A binder for the bacterial UPF0102 protein A2V86_12675 faces a mixed surface. Leucines and aromatic rings, which favor being covered, lie among lysines, arginines and carboxylates, which are costly to take out of water without a partner. The problem is to cover the first kind while accommodating the second. All structures and binding outcomes here come from computation, not measurement.

Target sequence: MALRFLKKRGYHLIEKNYVCKLGEMDIIAREKDTLAFIEVKTRTSTFFGPPQLAVTSSKQRQLSKVALYYLKEKRLEDVKARFDVVAILLGQEGEEVELIRDAFDLNWP

Starting binder: MRPPILTFRERVKRAFGGNPDRWRSVLRREVEEIAEEARRRGELTEEMRARLEVLKELLHILADDDRDEEDERLEERIEEILRR

The binder has three helices and an N-terminal loop. Each design makes two swaps in the parent sequence, the best binder so far, and is compared with it. Swapped residues always belong to the binder.

## Design 1: F16L and V26F

F16, in helix 1, rests against target W108, and V26, in helix 2, against target P109. Swapping them for leucine and phenylalanine is computed to be unfavorable. L16 still meets W108 and F26 reaches both W108 and P109, but binder E30 loses its hydrogen bond to W108. The new ring may cover more of the target at the expense of a polar contact.

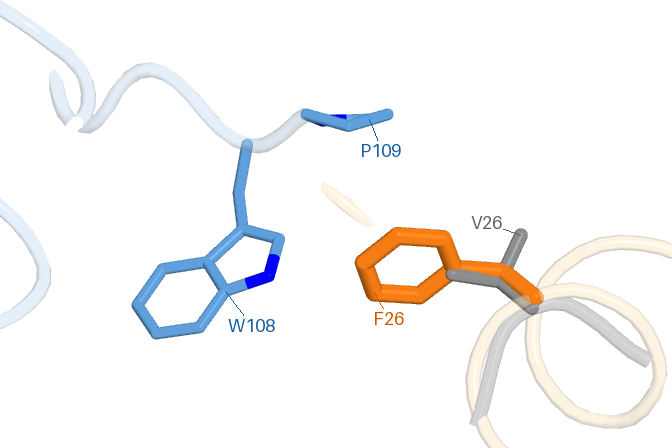
V26F beside target W108 and P109, with the old side chain gray, the new one orange and target residues blue. Only one of the repeated predictions is pictured each time, with dashes for its possible hydrogen bonds; the description keeps to bonds found in a majority of the models.

## Design 2: L6M and L58V

L6, in the N-terminal loop, forms a backbone hydrogen bond with target A81, while L58 of helix 3 lies against target L68 and W108. Predicted binding is essentially unchanged. M6 keeps the bond, which needs no particular side chain, and V58 retains leucine's partners. A smaller hydrocarbon apparently suffices at 58.

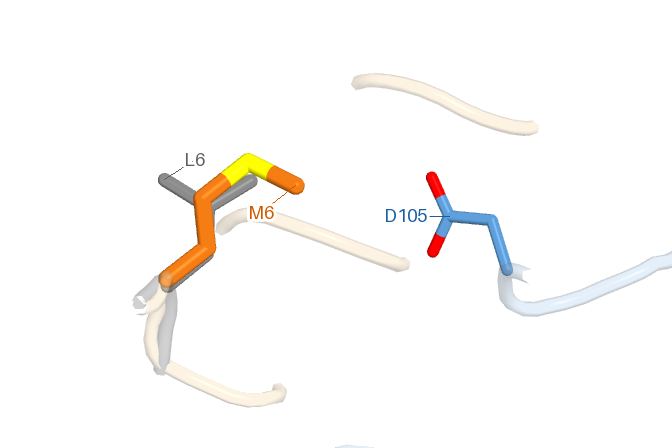
L6M, shown with target D105.

## Design 3: F16L and R51I

F16L, at the contact with target W108, is now paired with a swap of R51, which leans on target L22 from helix 3. The pair is computed to be neutral. L16 shifts to target P109, and I51 touches L22 and W108. Leucine seems tolerable at 16, which casts suspicion on V26F in design 1 without proving it responsible.

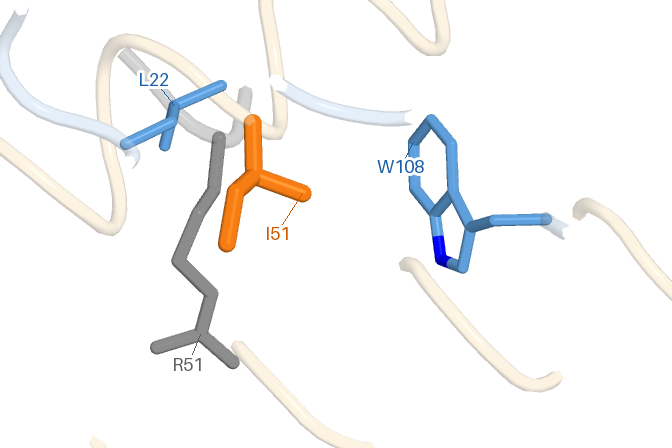
R51I with target L22 and W108.

## Design 4: V12T and L58N

V12 of helix 1 only grazes target L106, whereas L58 sits against target L68 and W108. With polar residues at both positions, the design is expected to be a much weaker binder. T12 remains marginal, N58 loses L68, and binder V54 and E30 lose contacts with W108. An amide probably suits this nonpolar patch poorly, though the threonine may also contribute.

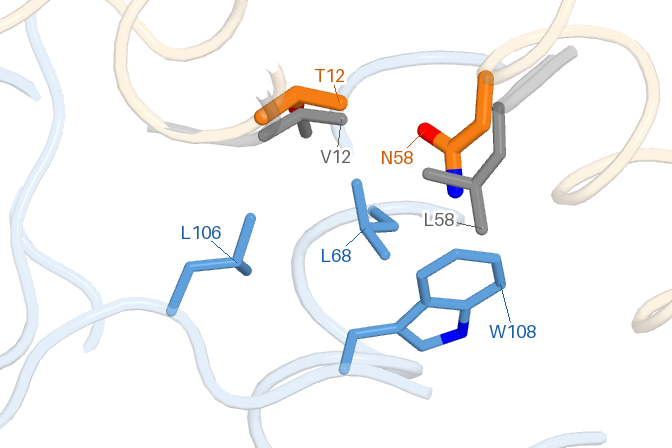
L58N and V12T near target L68, L106 and W108.

## Design 5: T7H and R9A

T7, just before helix 1, lies along target D78 and V79. R9 makes a salt bridge with D78 and a backbone hydrogen bond with target E77. These swaps are computed to be strongly unfavorable. No reliable bound arrangement emerges, so new contacts cannot be described. Alanine cannot pair with a carboxylate and histidine may fit badly, but neither explanation can be checked.

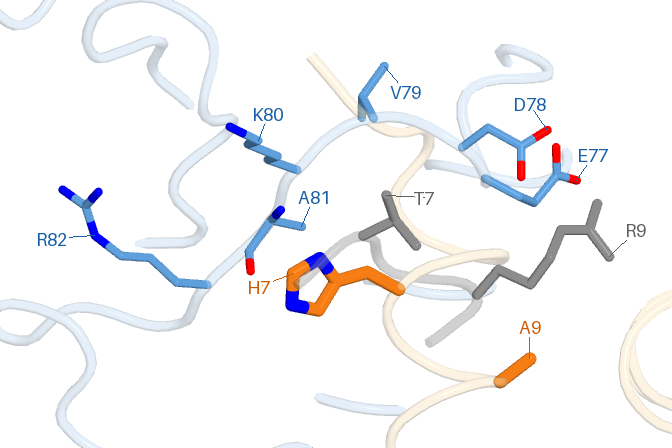
T7H and R9A laid onto the earlier design's pose, beside target residues E77 through R82.

## Design 6: R11N and E47F

From helix 1, R11 forms salt bridges with target D102 and D105, lies against A81 and R82, and hydrogen-bonds to the A81 backbone. E47 of helix 3 merely brushes target K21 and L22. A much weaker binder is expected from this pair. N11 keeps only the hydrogen bond, while F47 settles on L22. The likely cost is the loss of arginine's reach and charge beside the aspartates.

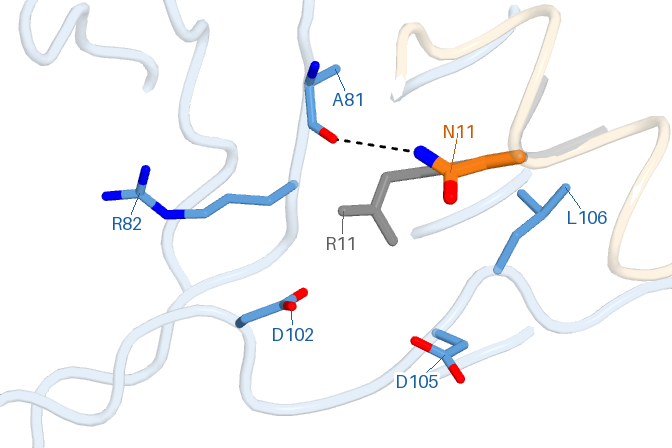
R11N with target A81, R82, D102, D105 and L106.

## Design 7: I5P and F8I

I5, in the loop, touches target T34 and K80. F8, in helix 1, nestles among target A67, L68, L71, A81, F83 and L106, its backbone bonded to V79. The combination is computed to be favorable, and both swaps enter the parent sequence. P5 keeps K80, and I8 keeps L68, L71, A81 and the backbone bond. The contacts shrink, so they do not explain the gain. Proline may stiffen the loop, or isoleucine may fit with less strain.

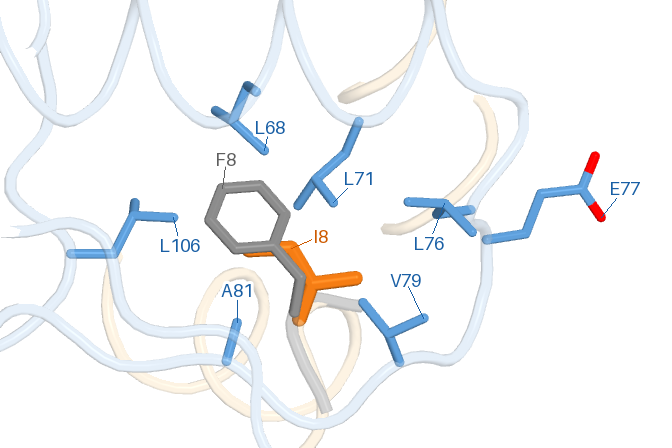
F8I among target L68, L71, L76, E77, V79, A81 and L106.

## Design 8: R51E and E57W

Both positions lie in helix 3, where R51 rests on target L22 and E57 now scarcely reaches target K72. The design is expected to be a stronger binder and becomes the parent sequence. E51 keeps L22 and forms a salt bridge with target K65. W57 spreads across target L71, K72 and E77, and binder R9 gains a salt bridge with E77. Charge matching and the broad indole face, which can cover the hydrocarbon stems of charged residues, may both help.

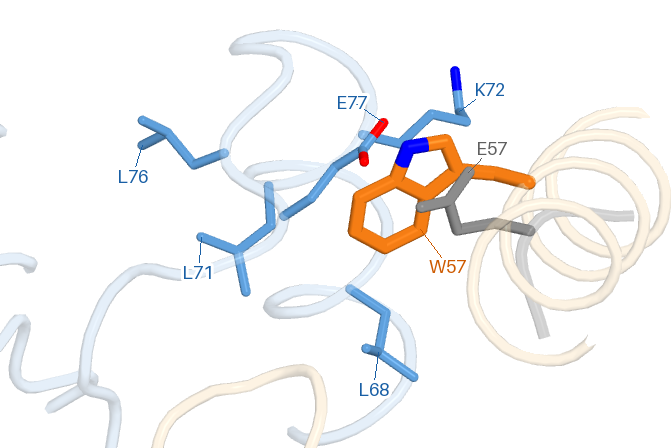
E57W against target L68, L71, K72, L76 and E77.

## Design 9: R2N and L55F

R2, near the N-terminus, sits close to the like charges of target R82 and R101. L55 of helix 3 touches target W108. The computed effect is unfavorable. N2 has no lasting contact and F55 extends to target P109, while binder I8 loses A81 and R9 loses its bridge to E77. The larger ring may nudge the binder out of position, outweighing any relief from repulsion.

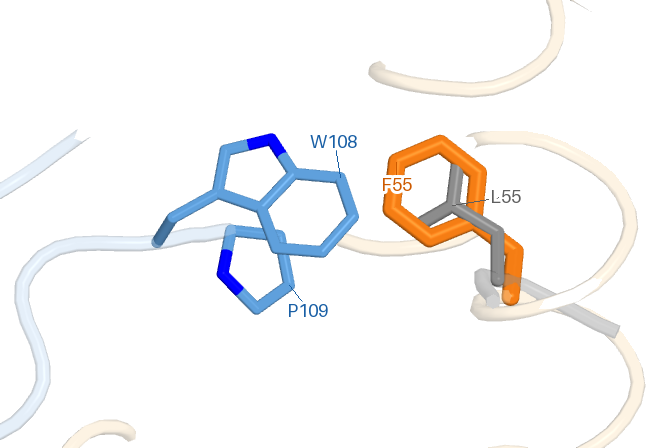
L55F beside target W108 and P109.

## Design 10: R2G and E53Q

These swaps remove the charges of R2, near target R82 and R101, and of E53, which lies against target K72 from helix 3. The design is expected to bind about as well as the parent sequence. G2 makes no steady contact, and Q53 still meets K72. Neither charge seems important, and the tolerance at position 2 points toward L55F as the problem in design 9.

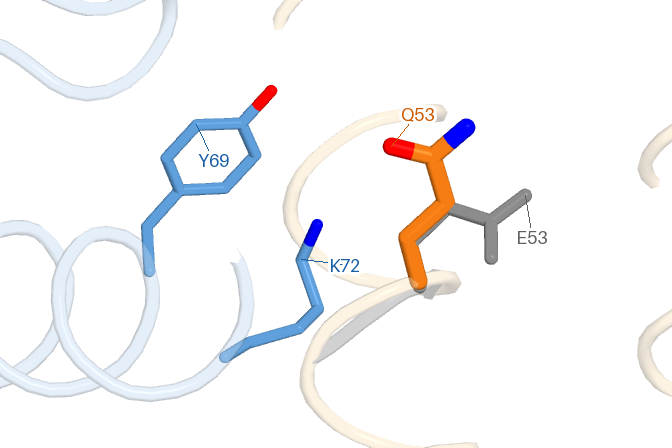
E53Q with target Y69 and K72.

## Design 11: I8K and H60Y

I8 contacts target L68, L71, E77 and A81 and bonds to the V79 backbone. H60, in helix 3, hydrogen-bonds to E77. Together the swaps are computed to be unfavorable. K8 barely reaches E77, Y60 has no stable partner, and the backbone bond of binder L6 and the salt bridges of R9 disappear. Lysine probably resists burial among leucines, unsettling its neighbors, although the lost histidine bond may matter too.

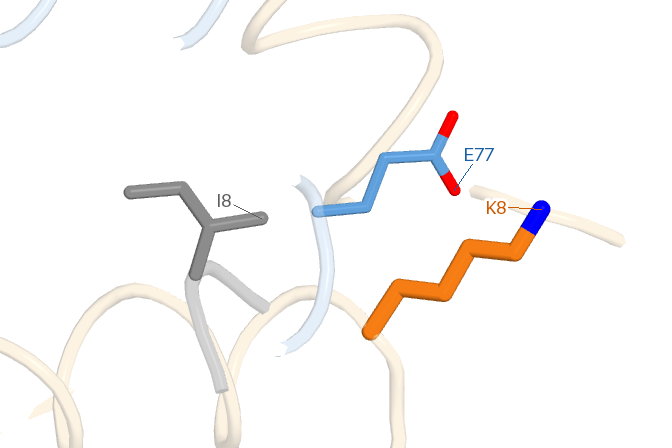
I8K and target E77, with the old binder laid onto the new pose.

## Design 12: R11Q and W57I

R11 bridges to target D102 and D105, and W57 covers target L71, K72 and E77. Replacing both gives what is expected to be a far weaker binder. Q11 keeps the hydrogen bond to A81 and a contact with L106 but forms no salt bridge, and I57 reaches only K72. Glutamine lacks the charge and isoleucine the breadth, so the loss plausibly comes from both sites.

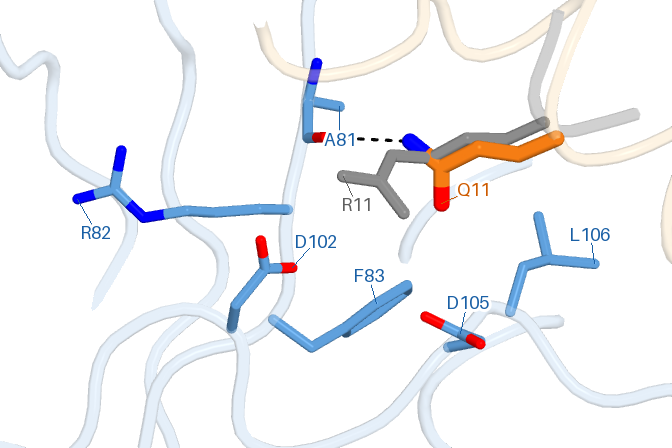
R11Q with target A81, R82, F83, D102, D105 and L106.

## Design 13: E46K and I61V

These helix 3 residues are peripheral, with E46 skimming target K21 and I61 skimming target E77. The pair is computed to be unfavorable. K46 stays marginal and V61 packs against E77, but binder I8 and R9 lose their contacts with that glutamate. The cause is unclear, though lysine does place a positive charge near K21.

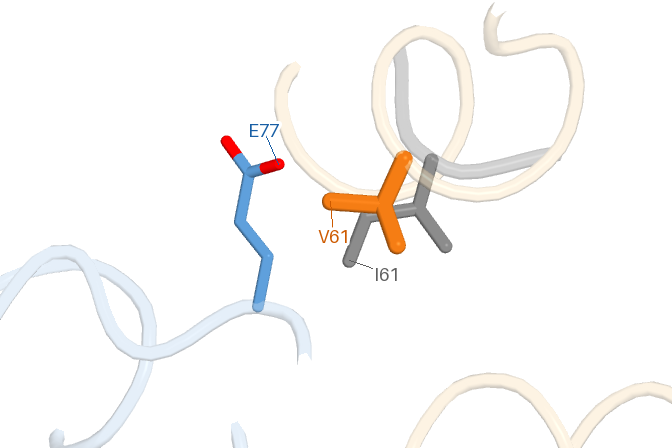
I61V next to target E77.

## Design 14: W57A and L58S

W57 lies over target L71, K72 and E77, and its neighbor L58 touches target L68. Trimming both is expected to yield a weaker binder. A57 retains only K72, S58 just grazes target W108, and binder H60 loses its bond to E77. The small side chains probably leave the target's leucines poorly covered, consistent with designs 4 and 12.

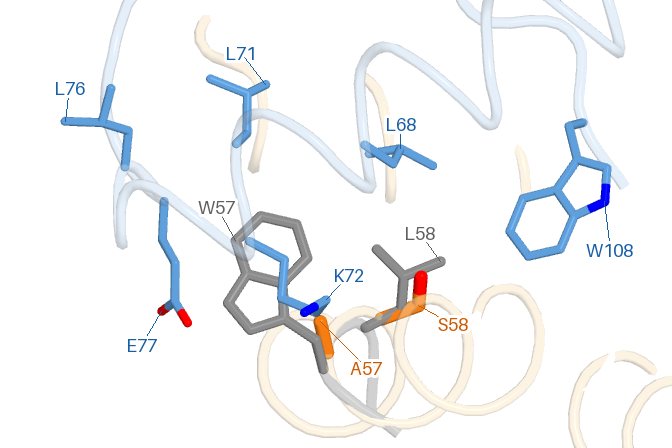
W57A and L58S near target L68, L71, K72, L76, E77 and W108.

## Design 15: I8F and R11N

I8, which touches target L68, L71, E77 and A81, reverts to phenylalanine, and R11, the partner of target D102 and D105, becomes asparagine. The change is computed to be unfavorable. F8 keeps isoleucine's contacts except A81, while N11 again holds only the hydrogen bond to the A81 backbone. The missing salt bridges could account for the result, so this is no clean test of position 8.

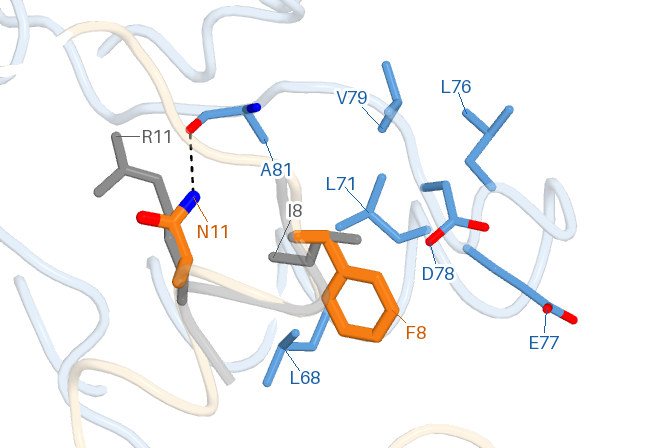
I8F and R11N with target L68, L71, L76, E77, D78, V79 and A81.

## Design 16: R11D and E46V

R11D reverses the charge facing target D102 and D105, and E46V replaces a residue that hardly touches target K21. The expectation is a weaker binder. D11 loses the salt bridges and the hydrogen bond, barely reaching A81, while V46 packs against K21. A short carboxylate is probably a poor match for this acidic site.

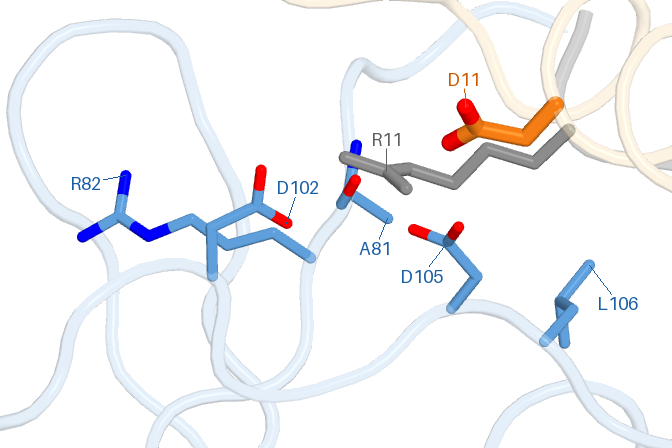
R11D with target A81, R82, D102, D105 and L106.

## Design 17: R2W and L6Q

R2 lies near target R82 and R101, and L6 bonds through its backbone to target A81. The swaps are computed to make no real difference. W2 finds no steady partner, and Q6 preserves the bond. As with methionine in design 2, the main chain seems to do the work at position 6.

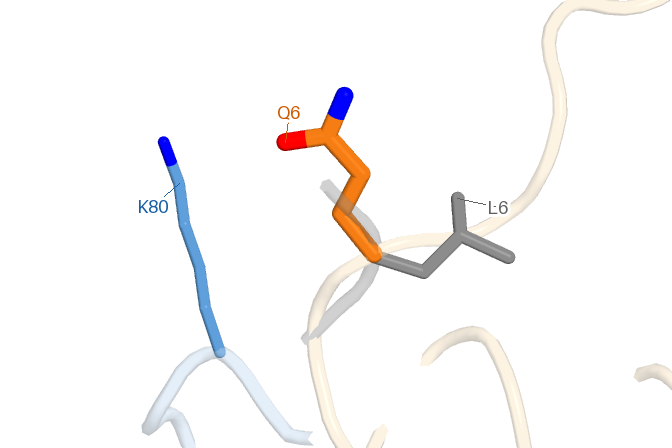
L6Q, shown with target K80.

## What the site asks of a binder

The best sequence is design 8, carrying I5P, F8I, R51E and E57W. It is expected to be a much stronger binder than the starting sequence, and its interface is predicted with confidence.

Final binder: MRPPPLTIRERVKRAFGGNPDRWRSVLRREVEEIAEEARRRGELTEEMRAELEVLKWLLHILADDDRDEEDERLEERIEEILRR

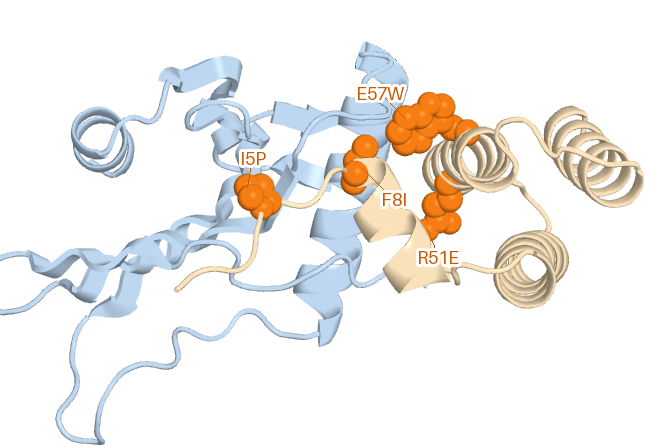
The final complex, with the target pale blue, the binder pale orange and side chains that differ from the start as orange spheres.

Because swaps come in pairs, single-position preferences remain inferences. The predictions favor a nonpolar center, with isoleucine at binder position 8 against target L68 and L71, a broad tryptophan at 57 over L71 and K72, and a hydrocarbon such as leucine or valine at 58. Backbone hydrogen bonds from positions 6 and 8 to target A81 and V79 align the binder, which has proline at 5 in the best sequence.

Around that center, the predictions favor matched charges: arginine at 11 for target D102 and D105, arginine at 9 for E77 and D78, and glutamate at 51 for K65. Every design that replaces R11 is computed to be unfavorable, whereas positions 2, 6 and 53 appear permissive. The changes to avoid are a charge at 8, small polar residues at 58, shorter neutral or acidic residues at 11, a smaller side chain in place of W57 and, more tentatively, phenylalanine at 26 or 55 beside target W108 and P109.